Q: The target is a quercetin dioxygenase-like cupin family protein from Paracandidimonas soli.

Target sequence: MKSISKLLGILGLAALVPLAQAYDSSKGDFLLQADQLQWEASAKTQRQLVHEDSAYRVKTVRLRIPPNTDLPPHGVKNGYFIATVISGTLQVGFGKTFEDGGLKTLPPGGVFSHPDSQEHYARTGAEPVVLQVTIIEGEKPEQRHAH

Starting minibinder: STEEDYKEMERMFRELEKLAKESNSEKVRKMAKEVLSKMMMGALSKKEVKKKLEKVLKYAEENVEF

Computed backbone of the complex, before any changes:
């Protein structure tokens, strides 16, 4: 059996980490491989802006919630979001008060949203959870036209 | 992406939490909570959080301390 441990002192590799790019839709076609994501610090989590278009007031982000993390009630005011579990299993509940009994299990492929008058809270277990979240901000179309 | 970024984001998060919980102004508490919510959704870069925190603090100074 060949020992890899003899190579520990050789692993001074300078990793060229590809710069993940948030894509502006005005620049044409868009494609991003999952291994090109570059996580940024955020509150209690990590994030990557995947795509945005300011004319449509839309952002898509990847959100990584570390293991053993509770996120208190929150949501988007004056806007819309939809979230999909990409990996891991999220516990999610709806309401403005965190209640353990309100948590529902949402494995990969699961989707959740709520009106902007509502909030959600979340919990991760032993594994991190990655979500893809699309957020639309601003007044509903009817309100923007009505002035 | 750096340890400094994590520390700075954590500091701003804690400051916003304090404003959301402890400010005597309902408007300041709501403004701070809105920023916290967007941070938890992953919607804001560090630069955007800084801008929004500055706006909350400026409003608080103009409307709570005087």

A: Every structure and binding outcome here is predicted from a model of the interface, not measured.

Q: Would the binder bind better or worse after E34I?

A: Neither, it is predicted to be similar. Glu34, on the binder's second helix, rests against target Lys77, and isoleucine does too, so the acid seems dispensable. The starting design remains the parent.

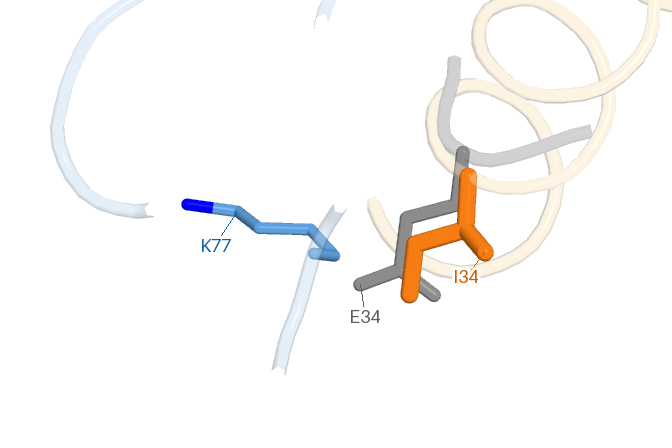
E34I beside target Lys77, with the old side chain gray, the new one orange and target residues blue. Here and below, any dashes link polar atoms that lie close in one sampled model; the text goes by what most predictions agree on, which may be fewer bonds.

Q: Assess whether E34D+M40W damages binding.

A: It doesn't; predicted binding improves, and this mutant becomes the parent. Asp34 stays against target Lys77. Further along the helix, Met40 touches target Pro72 and His74, while the broad tryptophan ring also reaches target Ala43, Lys44 and Leu71. That extra packing may help, but the swaps come together, so neither earns sole credit.

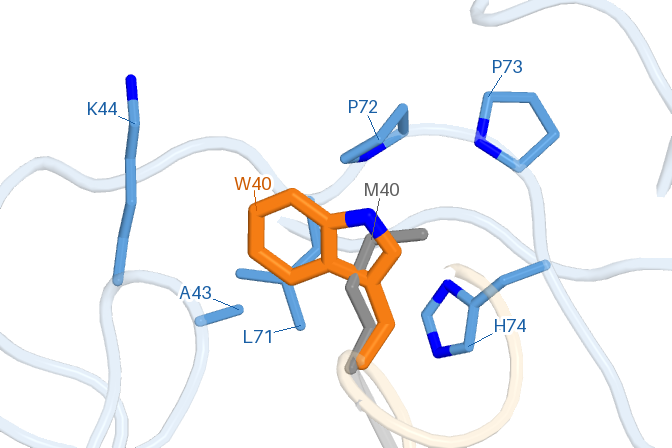
M40W with target Ala43, Lys44, Leu71, Pro72, Pro73 and His74.

Q: Is the interaction likely to be reinforced by A43L?

A: No, likely left as is. Binder Ala43, in the loop after the second helix, makes a backbone hydrogen bond to target Lys59. Leucine trades that for packing on target Ile135, and binder Lys33 loses its salt bridge to target Glu119. The gain and losses may cancel.

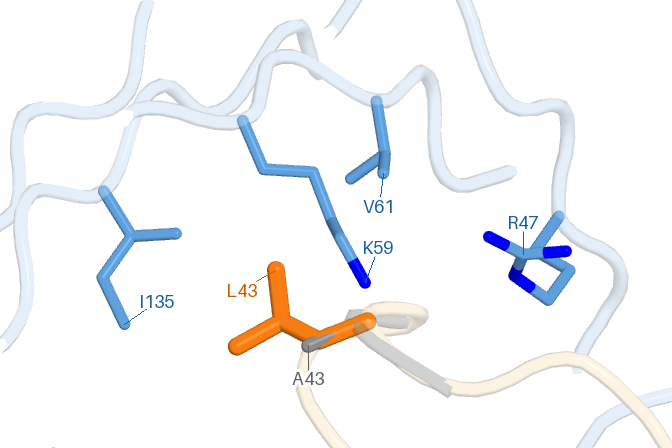
A43L with target Arg47, Lys59, Val61 and Ile135.

Q: In which direction does F13Y+S37T push binding?

A: Downward, as modelled. On the binder's first helix, Tyr13 keeps phenylalanine's contact with target Ala43 and adds Lys44. On the second, Thr37 keeps serine's contact with target His74 and adds Gly75. Binder Met41 gains target Ile135, but Trp40 loses target Ala43, Lys44 and Leu71. Either larger side chain could be displacing it.

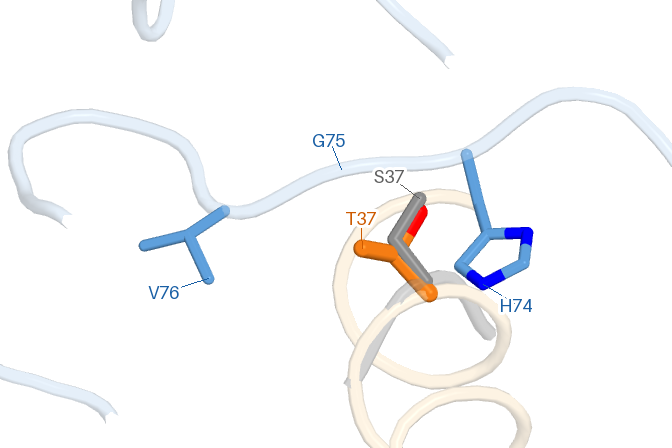
S37T with target His74, Gly75 and Val76.

Q: Is the S37G+W40E mutant a stronger or weaker binder than the parent?

A: Weaker, by prediction. Gly37 only grazes target His74 and Gly75, and Glu40 keeps just His74 from tryptophan's patch. A charge probably suits that largely nonpolar surface poorly, and glycine can loosen a helix, so both are suspects.

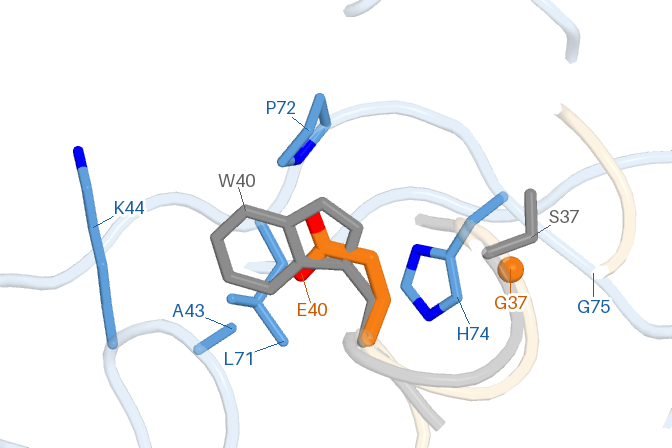
W40E and S37G with target Ala43, Lys44, Leu71, Pro72, His74 and Gly75.

Q: Could W40L weaken the interaction?

A: Unlikely; it should stay similar. Leucine gives up target Ala43, Lys44 and Leu71 but holds Pro72 and His74. Covering those two may be enough, which cautions against crediting tryptophan's wider reach for the earlier gain.

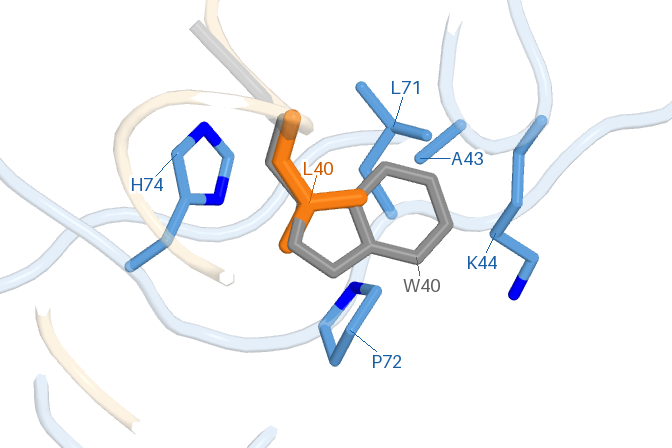
W40L with target Ala43, Lys44, Leu71, Pro72 and His74.

Q: Would binding be better or worse after K38Q+G42P?

A: Far worse, the predictions say. Binder Lys38 only brushes target Glu137, and glutamine makes no lasting contact. In the binder's loop, Pro42 presses against target Arg47, Val61 and Leu63 but loses glycine's backbone hydrogen bond to Arg47. Binder Ser37 gains a bond to target Gly75, while Lys33 loses its salt bridge. Proline's rigid backbone is a plausible culprit, though it isn't isolated.

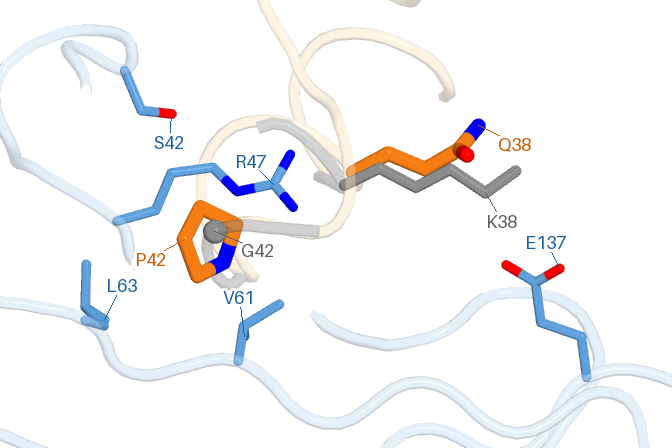
G42P and K38Q with target Ser42, Arg47, Val61, Leu63 and Glu137.

Q: Assess whether W40Y+L44N damages binding.

A: It doesn't; computed binding is stable. Tyr40 retains target Ala43, Pro72 and His74, releasing Lys44 and Leu71, and binder Lys38 settles against target Glu137. In the binder's loop, Asn44 keeps leucine's hydrogen bond to target Arg47. That bond uses the backbone, which may explain the tolerance.

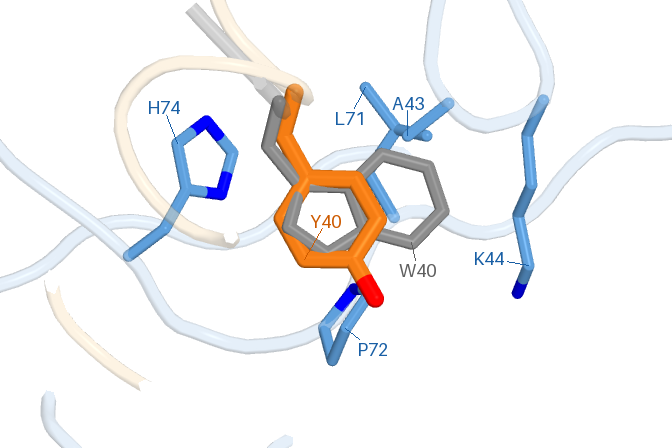
W40Y with target Ala43, Lys44, Leu71, Pro72 and His74.

Q: Is the interaction likely to be reinforced by W40I+G42Q?

A: No, likely badly undermined. The parent has Trp40's packing and Gly42's backbone bond to target Arg47, but this mutant has no reliable modelled placement, so its contacts can't explain the drop or separate the swaps.

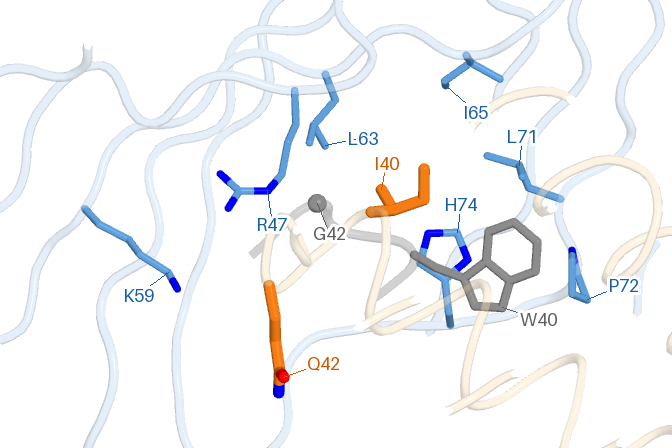
W40I and G42Q with target Arg47, Lys59, Leu63, Ile65, Leu71, Pro72 and His74.

Q: In which direction does M39R push binding?

A: Sharply downward, as predicted. Met39, late in the binder's second helix, lies against target Ala43 and makes a backbone hydrogen bond to target Ser42. Arginine hardly reaches either. Binder Tyr6 picks up target Lys44 and Thr45, but the binder's Lys33, Met41 and Leu44 lose target Glu119, His120 and Arg47, respectively. A charge in this nonpolar spot seems to shift the whole binder.

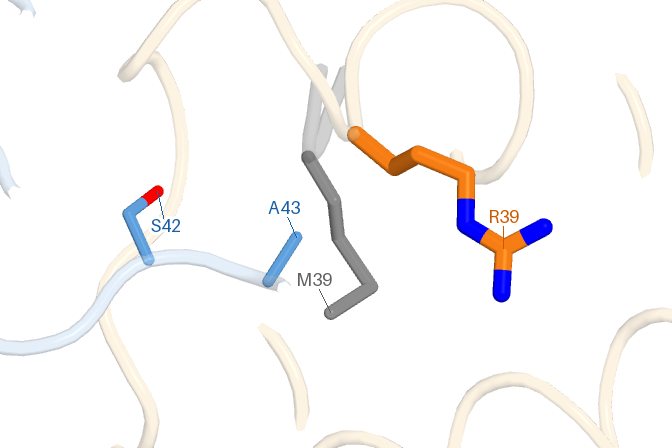
M39R with target Ser42 and Ala43.

Q: Is A43E a stronger or weaker binder than the parent?

A: Neither, it is expected to be about on par. Glu43 keeps the backbone bond to target Lys59, adds one to Arg47 and touches Ile135. However, it sits near the like-charged target Glu137, and binder Met41 loses target Val76, perhaps offsetting the gains.

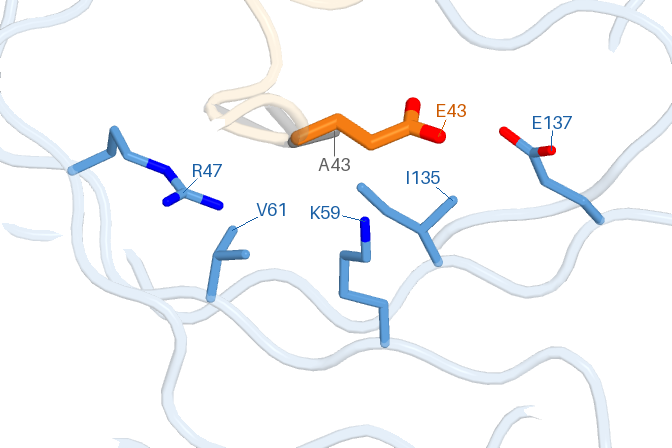
A43E with target Arg47, Lys59, Val61, Ile135 and Glu137.

Q: Could S45G weaken the interaction?

A: Unlikely; it should stay similar. Serine and glycine at this binder loop position both just skim target Glu40 and Arg47, so there seems little to lose. New contacts from binder Phe13 to target Lys44 and binder Ser37 to target Gly75 bring no clear benefit.

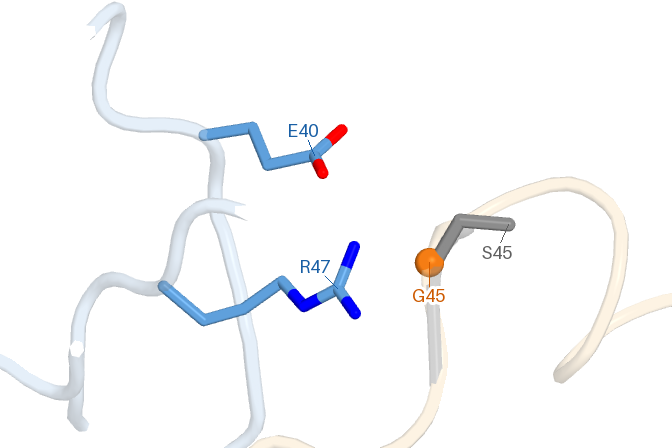
S45G with target Glu40 and Arg47.

Q: Would the binder bind better or worse after A43K?

A: Much worse, apparently, and the model finds no dependable bound arrangement to compare with alanine's bond to target Lys59. Since leucine and glutamate are tolerated, size alone is an unlikely cause. Repulsion from target Lys59 and Arg47 is a reasonable guess.

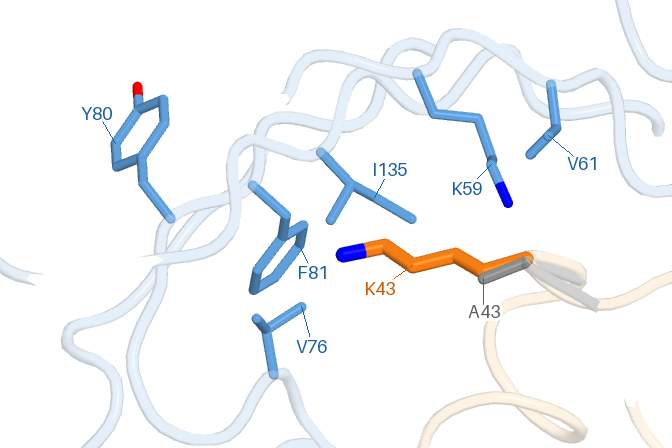
A43K laid onto the parent's pose, with target Lys59, Val61, Val76, Tyr80, Phe81 and Ile135.

Q: Assess whether M41T damages binding.

A: It does; predicted binding suffers. Met41, at the end of the binder's second helix, nestles among target His74, Gly75, Val76, Phe81 and His120. Threonine loses them all and touches only target Ile135. It is probably too short and polar to fill that pocket.

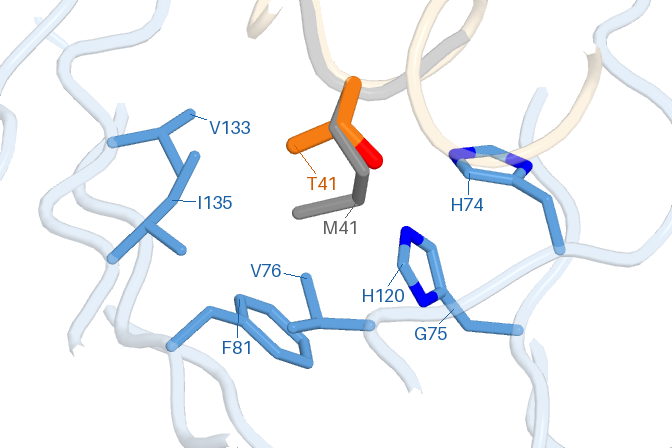
M41T with target His74, Gly75, Val76, Phe81, His120, Val133 and Ile135.

Q: Is the interaction likely to be reinforced by G42Q alone?

A: No, likely severely undermined. Where glycine bonds to target Arg47, glutamine leaves no trustworthy model of the complex. This swap would therefore suffice to explain the W40I+G42Q drop. Together with the proline mutant, it suggests the loop needs glycine's small size or backbone freedom.

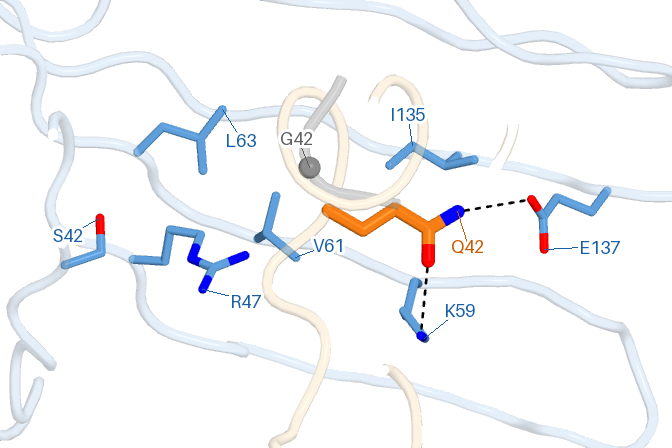
G42Q with target Ser42, Arg47, Lys59, Val61, Leu63, Ile135 and Glu137.

Q: In which direction does M41Q+A43F push binding?

A: Downward, in the model. Gln41 keeps only target His74 from methionine's pocket and adds Ile135. Phe43 preserves the backbone bond to target Lys59 and leans on Lys59, Ile135 and Glu137, while binder Asp34 gains a salt bridge to target Lys77. The vacated pocket echoes M41T, though phenylalanine may share the blame.

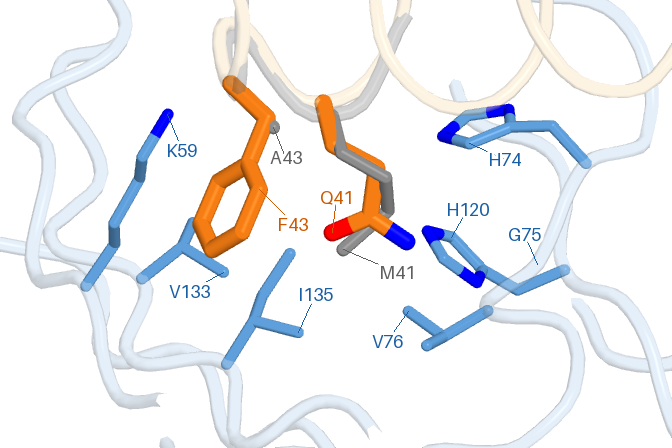
M41Q and A43F with target Lys59, His74, Gly75, Val76, His120, Val133 and Ile135.

Q: Is S37D a stronger or weaker binder than the parent?

A: Stronger, by prediction, so it is carried forward. Aspartate lies against target His74 as serine does, but it also approaches the like-charged target Glu119, and binder Met41 loses target Gly75. These contacts don't explain the gain.

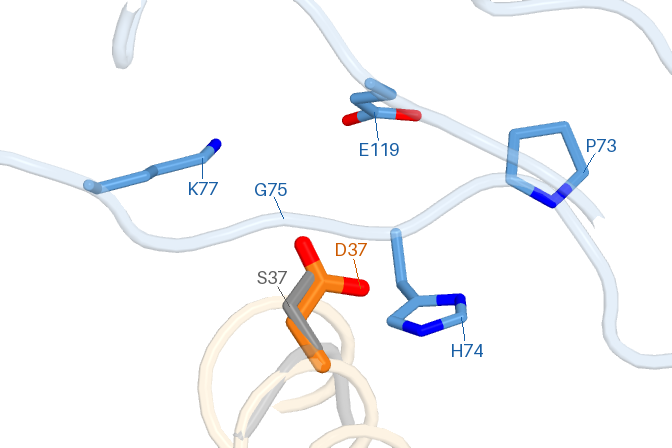
S37D with target Pro73, His74, Gly75, Lys77 and Glu119.

Q: Which design comes out best overall?

A: The one carrying E34D+S37D+M40W. It has a confidently modelled interface and is predicted to bind far better than the start.

Final sequence: STEEDYKEMERMFRELEKLAKESNSEKVRKMAKDVLDKMWMGALSKKEVKKKLEKVLKYAEENVEF

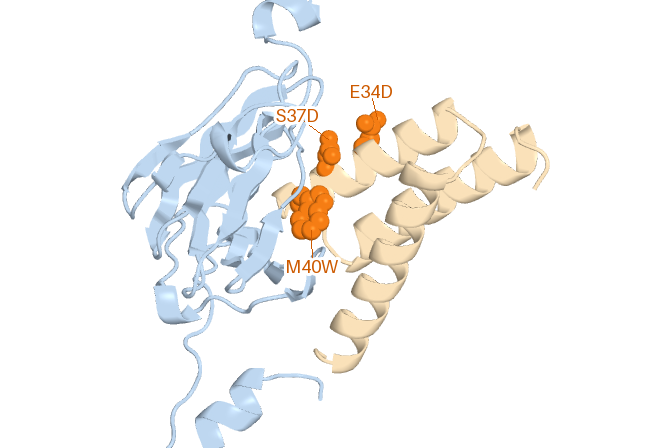
The final complex, with the target pale blue, the binder pale orange and side chains that differ from the start as orange spheres.

Q: What does this target want from a binder?

A: The predictions favor nonpolar packing at the end of the binder's second helix: Met39 against target Ala43, Met41 in the pocket of target His74, Val76, Phe81 and His120, and tryptophan at 40 over target Pro72 and His74, where leucine or tyrosine also serves. The following loop favors Gly42, whose backbone bonds to target Arg47, while binder position 43 accepts alanine, leucine or glutamate near target Lys59.

Aspartate is favored at binder position 37, and the best design pairs its Asp34, Lys33 and Glu48 with target Lys77, Glu119 and Lys59, respectively. Its first helix adds Tyr6, Met9 and Phe13 along target Ala41 to Gln46, though none is tested alone.

The predictions argue against arginine at binder position 39, polar replacements for Met41, side chains at 42 and lysine at 43, and less firmly against an acid at 40.